Designing a helical minibinder for a DUF3224 domain

The chosen site on this DUF3224 domain-containing protein from Sistotremastrum poses a mixed chemical problem. Its strands and adjoining loops combine hydrophobic side chains with glycines, serines and charged groups. A binder has to cover the nonpolar surface while finding partners for the polar atoms it cuts off from water.

Target sequence: MSPQFKEERQGISLKQSGRDSAATRQSLALGGELKVEADGQTLRWTLDHLHGQGPANGHVGKGVFHSYVGSEDAAGFIAGTYTLKIHGQHADLRLVDADGLVGVFSGEGKQQGLDGDYEGSYKRA

Starting binder, 88 residues: SEEEKRRALEVALEFMEERGLTFEELRGDEDVMRELLRRVRREFRDKEFSYMFMNFLYLQGAKFIQERRSPREFVEAFREFLERRAQQ

Predicted structure:
Amino acid sequence: MSPQFKEERQGISLKQSGRDSAATRQSLALGGELKVEADGQTLRWTLDHLHGQGPANGHVGKGVFHSYVGSEDAAGFIAGTYTLKIHGQHADLRLVDADGLVGVFSGEGKQQGLDGDYEGSYKRA
Amino acid sequence: SEEEKRRALEVALEFMEERGLTFEELRGDEDVMRELLRRVRREFRDKEFSYMFMNFLYLQGAKFIQERRSPREFVEAFREFLERRAQQ
Repeated sequence: MSPQFKEERQGISLKQSGRDSAATRQSLALGGELKVEADGQTLRWTLDHLHGQGPANGHVGKGVFHSYVGSEDAAGFIAGTYTLKIHGQHADLRLVDADGLVGVFSGEGKQQGLDGDYEGSYKRA
Repeated sequence: SEEEKRRALEVALEFMEERGLTFEELRGDEDVMRELLRRVRREFRDKEFSYMFMNFLYLQGAKFIQERRSPREFVEAFREFLERRAQQ
């Protein structure tokens, strides 16, 4: 057992992952094309270098939406969880990591079959 | 509150007018963008509000510059954008 885990390993492991990435990022925004596909079982999306996936909740469809994700901290564009709400021609994507809300994307576009609320995880490609 | 949101937008407008800021300047200078967001958050502490403002700025800022529209028109457009979302 590593001595590093005598702290119950809850905060240390997360910070170790963040340290390698944080020093190289300075961009405050990601944009501008959110592509979403769902096959009934898995929903997947891409936005710039980020890829997300989670349950499709039975939805089958695809869509493309345009906007940007704005953030105060580009380090949050590495990995975390998301919520994605699609209604009509509009998509709202929220990104969250261990430090809280990373950013939001609110955009418009076209889609079929994706109306609904989704959640899952995202990471850098 | 609505008053805090109004103050936050007034502060953003004043910041943009004082410095003549454009989308290219804000996108290209993270220190200026961080200062703008800090001032907005001082008046209204909701992270989502400031991130939505930033989102709108990146999406619409270049268009407003190309159309030679004022910072006041930009802030008004953002307020309308938020109102449309709130009615969903």

At the start, binder helix 4 lies against the strands and the target loop running from Ser67 to Glu72. Helix 3 and the loop before it reach target Ser27, Leu28 and Glu72, while helix 5 reaches Asp92. All structures here, and all gains, losses and ties, are computed rather than measured. Each step mutates the best design so far, called the parent.

Step 1 is N55S, and the predicted effect is strongly positive. On helix 4, Asn55 hydrogen bonds to target Ser67 and the backbone of Tyr68. Serine keeps those bonds and adds one to the backbone of target Ser106. The binder shifts, bringing its Leu59 against target Ser67 and its Arg85 to target His90, while giving up some packing on target Leu28 and Ser106. The shorter side chain probably lets the helix settle where it can bridge loop and strand. This design becomes the parent.

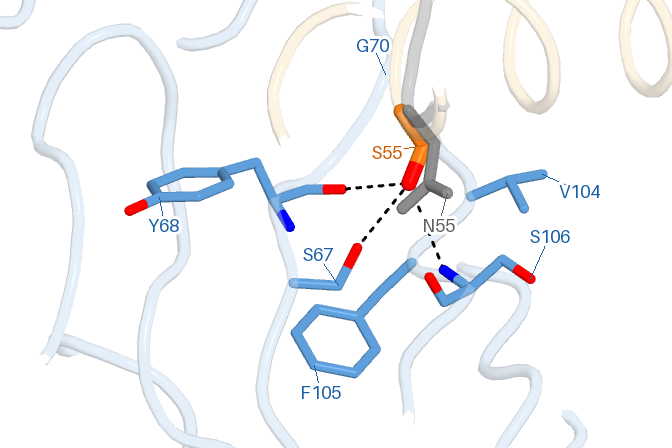
N55S beside target Ser67, Tyr68 and Ser106, with the old side chain gray, the new one orange and target residues blue. Here and below, any dashes link polar atoms that lie close in one sampled model; the discussion ignores those that don't recur across predictions.

Step 2 combines E48R and F81Y, and is far inferior by the score. In the parent, Glu48 forms a salt bridge with target Arg94, and binder Phe81 only grazes target Ser106. The variant cannot be placed reliably. Repulsion between the new arginine and target Arg94 is a likely cause, although F81Y may contribute.

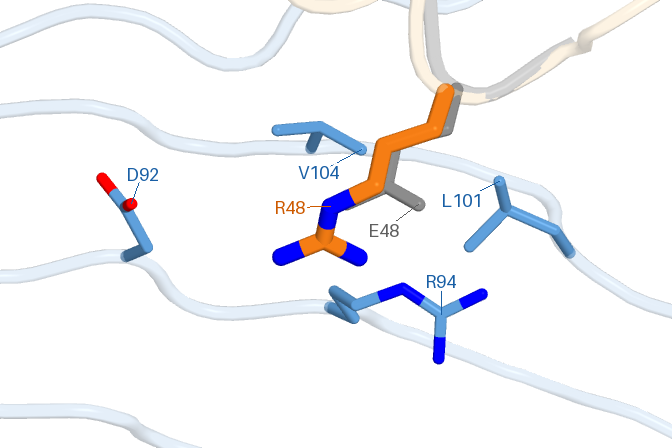
E48R laid onto the parent's pose, near target Asp92, Arg94 and Leu101.

With S55N and I65F, step 3 is expected to give a much weaker binder. Position 65 makes no lasting contact with either side chain. Asn55 loses the bond to the target Ser106 backbone, and binder Met52 rests against Ser106 again, as it does in the starting design. That points to the reversion as the main cost.

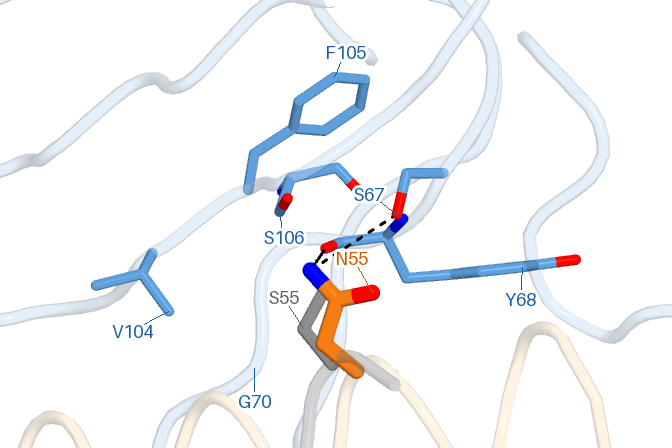
S55N with target Ser67, Tyr68 and Ser106.

Step 4 introduces R68Y and F81M, and the predicted effect is about neutral. Binder loop position 68 has no consistent contact before or after, and methionine at 81 skims target Ser106 much as phenylalanine does. New packing between binder Ala62 and target Tyr68 brings no evident advantage, so the parent stays.

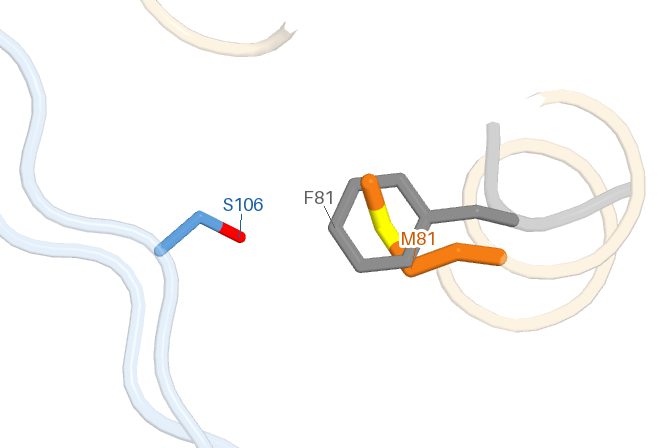
F81M next to target Ser106.

Step 5 pairs S55N with Q66E and comes out far inferior by the score. Neither glutamine nor glutamate at 66 engages the target. Asn55 again lacks the bond to the target Ser106 backbone, and binder Glu48 loses its packing against target Arg94. Some contact with target Leu28 returns, but apparently does not compensate.

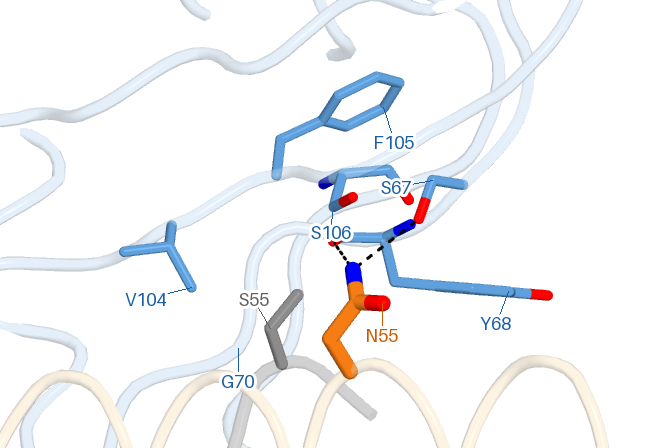
S55N among target Ser67, Tyr68, Val104 and Ser106.

In step 6, Y51R alone has a strongly negative predicted effect. Tyr51, on helix 4, covers a broad target patch made of Gly70 to Glu72 and Leu101 to Val104. With arginine, no dependable binding arrangement emerges. The glycines leave backbone exposed for a flat ring to lie on, and a flexible, charged side chain is presumably a poor substitute beside leucine and valines.

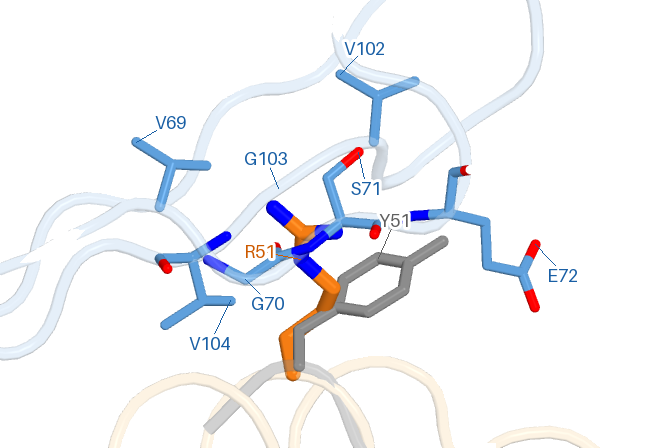
Y51R superposed on the parent's pose, with target Gly70 to Glu72 and Val102 to Val104.

Step 7, E24L with S55D, yields what is expected to be a much weaker binder. Glu24 on helix 2 only brushes target Gln16, whereas binder Ser55 bonds to the target backbone, and the variant has no convincing placement. Aspartate is costly to strip of water and cannot donate a hydrogen bond as a hydroxyl does, which makes it the likelier culprit.

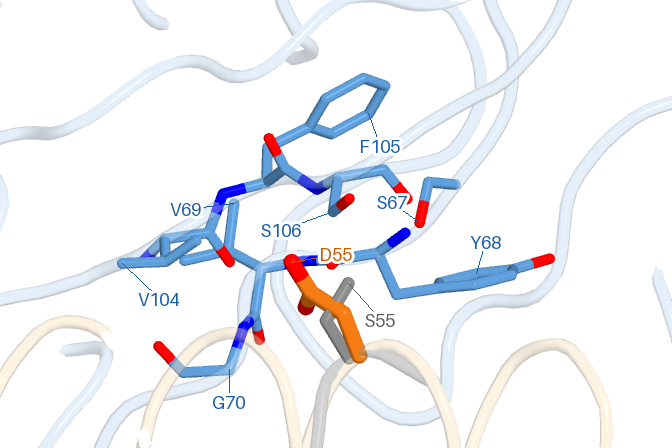
S55D laid onto the parent's pose, near target Ser67, Tyr68 and Ser106.

Step 8 takes E24L with L37V, and the result is superior by the score. Leu24 has no steady partner, but Val37 on helix 3 now sits against target Glu72, which leucine did not. The pose moves, so the smaller residue may let the helix seat differently, though the credit cannot be divided. Both mutations are carried forward. That E24L is tolerated here also strengthens the case against S55D.

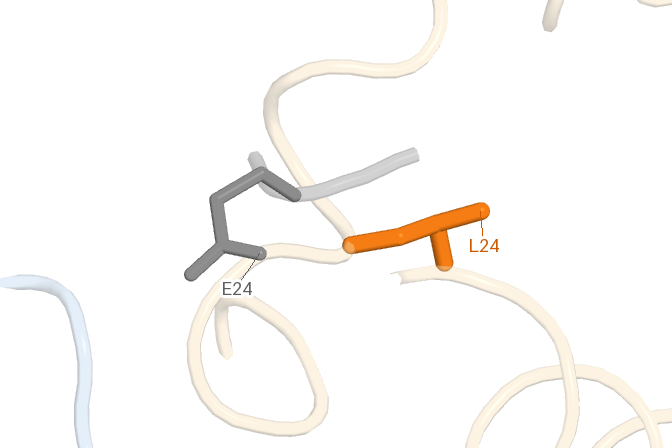
E24L, with no target residue close enough to draw.

For step 9, K47R plus S55Q, the predicted effect is strongly negative. Lys47 is barely in contact, while Arg47 hydrogen bonds to the backbone of target Asp99 and Leu101. Binder Gln55 still bonds to target Ser67 and Ser106 but loses the Tyr68 backbone. Reaching Ser106 therefore seems insufficient: asparagine holds the loop backbone, glutamine the strand backbone, and of the residues tried only serine holds both.

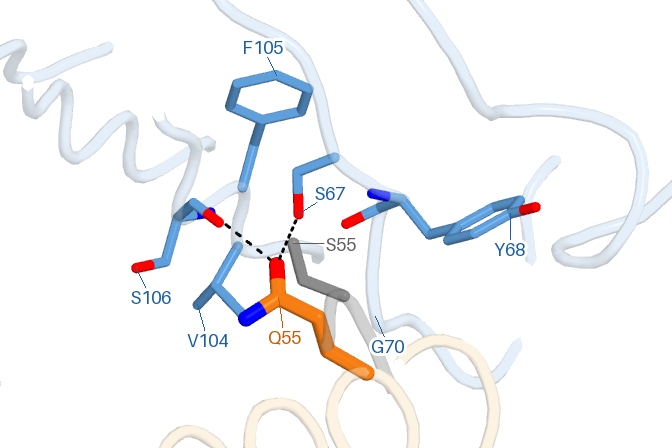
S55Q beside target Ser67, Tyr68 and Ser106.

M54H and R85Y make step 10 far inferior by the score. On helix 5, Arg85 has a salt bridge with target Asp92 and a hydrogen bond to His90, and tyrosine keeps neither. At binder position 54, histidine stays against target Gly70 and trades packing on Ser71 for a bond to its backbone. New salt bridges from helix 3 to target Asp73 do not rescue the design. Losing the Asp92 pairing plausibly matters, but either mutation could be responsible.

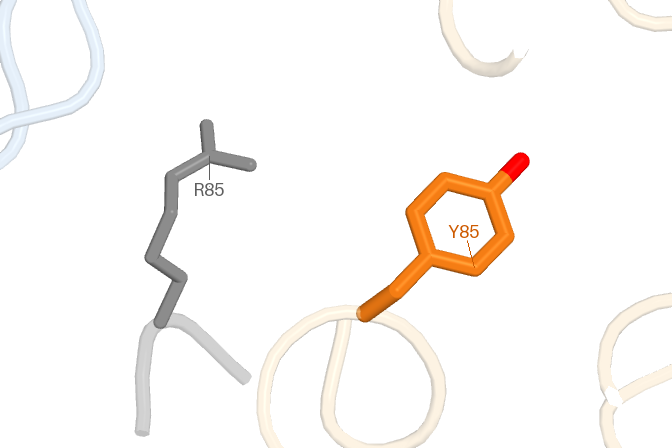
R85Y, with no target residue within drawing range.

Step 11 brings R41K and Y51M, and the variant is expected to be a weaker binder. Lys41 preserves the salt bridge to target Glu72. Binder Met51 covers much of the tyrosine's patch but misses target Ser71 and Glu72. Taken with step 6, this suggests that a nonpolar chain does part of the job and a broad aromatic ring does more.

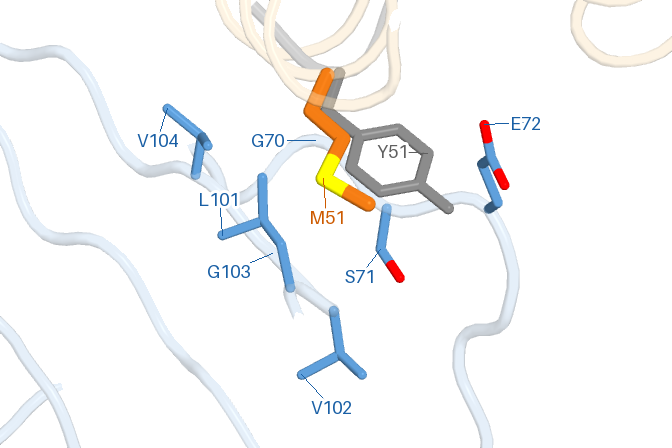
Y51M with target Gly70 to Glu72 and Leu101 to Val104.

In step 12, D29E and E30N together have a positive predicted effect. In this binder loop, Asp29 hardly reaches target Arg25, whereas Glu29 makes a backbone-to-backbone hydrogen bond with target Ser27. Position 30 moves its packing from target Leu28 to Gln26. Binder Arg27 also pairs its backbone with target Ala29, and binder Arg34 bonds to the backbone of target Arg25. Since the new bonds involve main-chain atoms, the benefit probably comes from better alignment of the loops. This variant is the new parent.

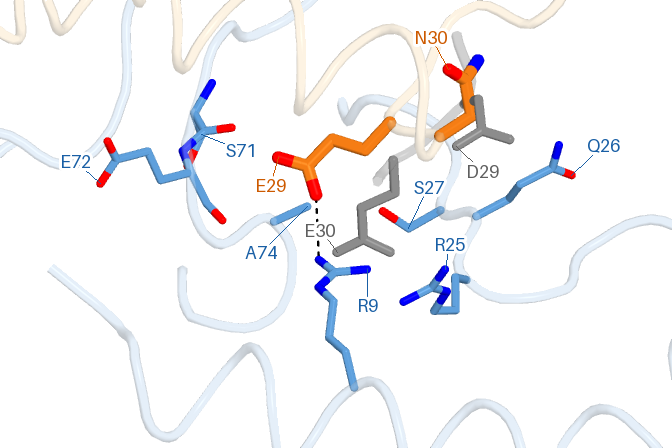
D29E and E30N near target Arg25, Gln26 and Ser27.

Step 13 applies E29D and S55N, and is far inferior by the score. Asp29 loses the backbone pairing with target Ser27, and the neighbouring bonds to target Ala29 and Arg25 go too. Binder Asn55 once more misses the target Ser106 backbone. Both regions lose bonds, so both reversions probably contribute.

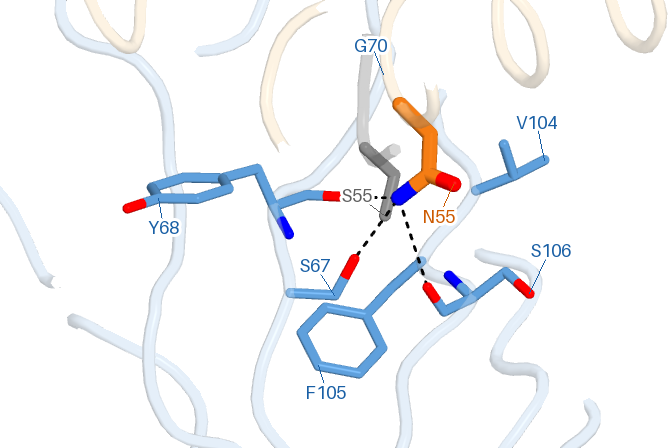
S55N surrounded by target Ser67, Tyr68, Gly70 and Ser106.

Step 14, with R27L and Q88H, is expected to produce a weaker binder. His88 keeps glutamine's contact with target His87. Binder Leu27 lies against target Arg25, giving up arginine's packing on target Tyr68 and backbone bond to Ala29, and the bonds from binder Glu29 and Arg34 to that loop vanish. The arginine side chain may help hold the loops in register.

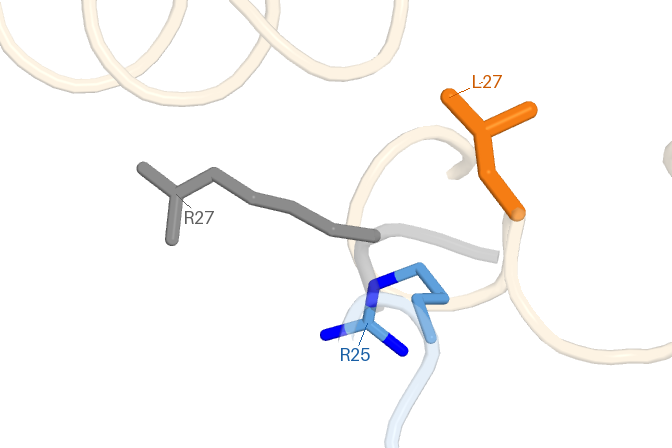
R27L beside target Arg25.

The predicted effect of R85H and Q88T in step 15 is strongly negative. Histidine, shorter than arginine and mostly uncharged, loses the salt bridge to target Asp92, and threonine loses contact with target His87. The binder shifts, gaining a salt bridge from its Lys63 to target Glu108 but losing the backbone pairing with target Ser27 and Ala29. As in step 10, Arg85 looks important, though it is never mutated alone.

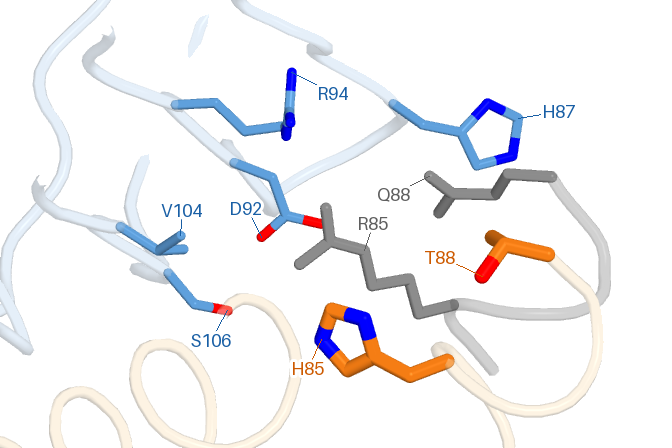
R85H and Q88T with target His87, Asp92 and Ser106.

Step 16 is M52Y, which proves inferior by the score. Met52 on helix 4 rests on target Val104. Tyrosine keeps that contact, reaches target Ser106 and hydrogen bonds to Asp92, so the contacts do not explain the decline. Added interactions are no guarantee of a better design.

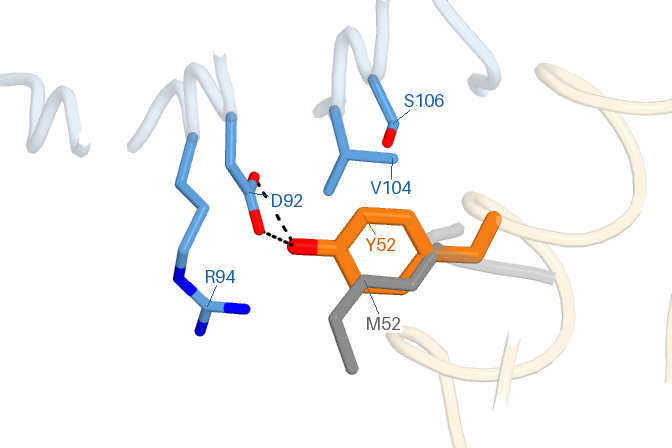
M52Y near target Asp92, Val104 and Ser106.

Step 17 combines L26Q and Y58F, and a much weaker binder is expected. In the parent, Tyr58 nestles against target Ala29, Tyr68 and Val69, while binder Leu26 lightly touches target Gln26 and Leu28. The variant has no trustworthy pose. The missing hydroxyl may matter, or a polar residue at 26 may unsettle the binder's loop, and this step cannot separate the two.

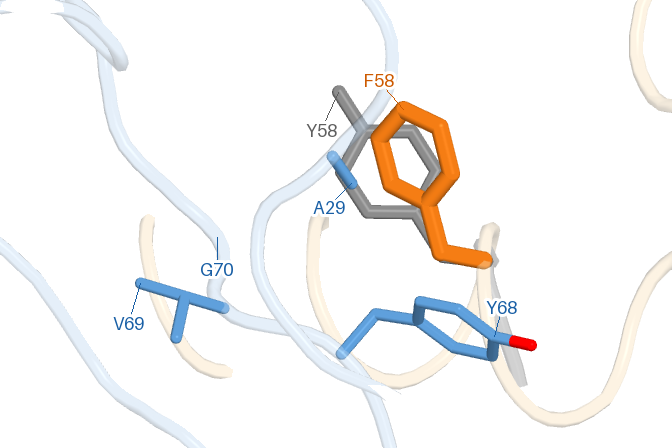
Y58F laid onto the parent's pose, with target Ala29, Tyr68 and Val69.

In step 18, E17R with E29D has a negative predicted effect. Position 17 on helix 1 has no lasting target contact either way. With Asp29, the bonds to the backbone of target Arg25, Ser27 and Ala29 disappear, as in step 13. The repeat suggests that glutamate's extra length supports the loop arrangement, since the two acids carry the same charge.

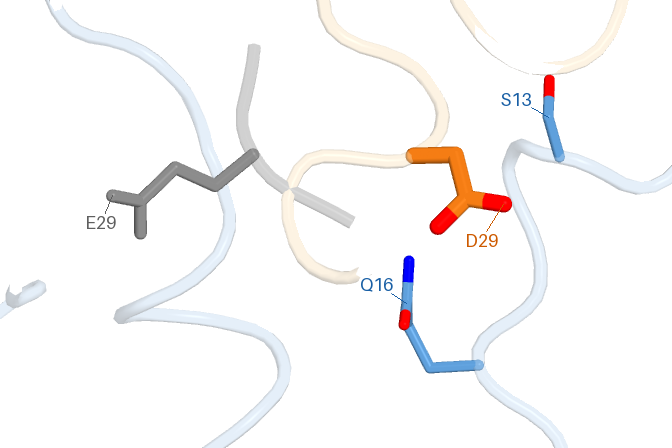
E29D with target Ser13 and Gln16.

The best design is the one from step 12, carrying E24L, D29E, E30N, L37V and N55S. It is far superior to the start by the score, and its interface is predicted with confidence.

Final sequence: SEEEKRRALEVALEFMEERGLTFLELRGENDVMRELVRRVRREFRDKEFSYMFMSFLYLQGAKFIQERRSPREFVEAFREFLERRAQQ

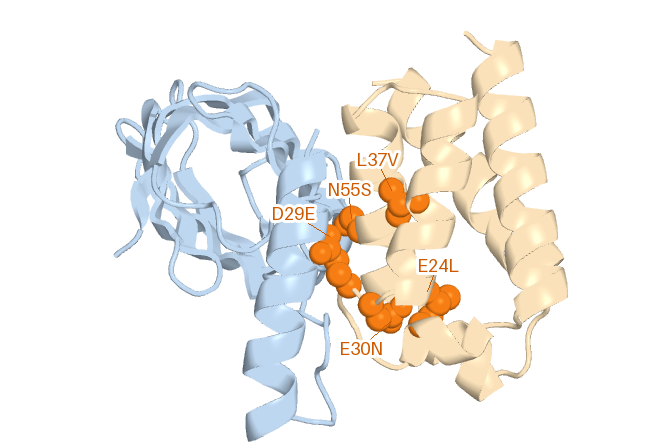
The final complex, with the target pale blue, the binder pale orange and side chains that differ from the start as orange spheres.

For this target, the predictions favor an interface centred on helix 4. Position 55 does best with serine, a small hydroxyl residue that bonds to target Ser67 and bridges the Tyr68 and Ser106 backbones. Position 51 does best with tyrosine spread over the patch around target Gly70 and Gly103, and position 52 prefers methionine to tyrosine against target Val104. Single mutations support each of these preferences.

On the less direct evidence of paired mutations, the predictions also favor complementary charges: binder Glu48 against target Arg94, binder Arg85 against target Asp92, and a positive residue kept at 41 against target Glu72. They favor retaining binder Met54 and Tyr58 for packing, along with a loop containing Arg27, Glu29 and Asn30 that pairs with the target backbone at Ser27 and Ala29. They argue against amides or aspartate at 55, arginine at 51, removing or reversing the paired charges, and loop mutations that break the backbone pairing, even one as mild as glutamate to aspartate.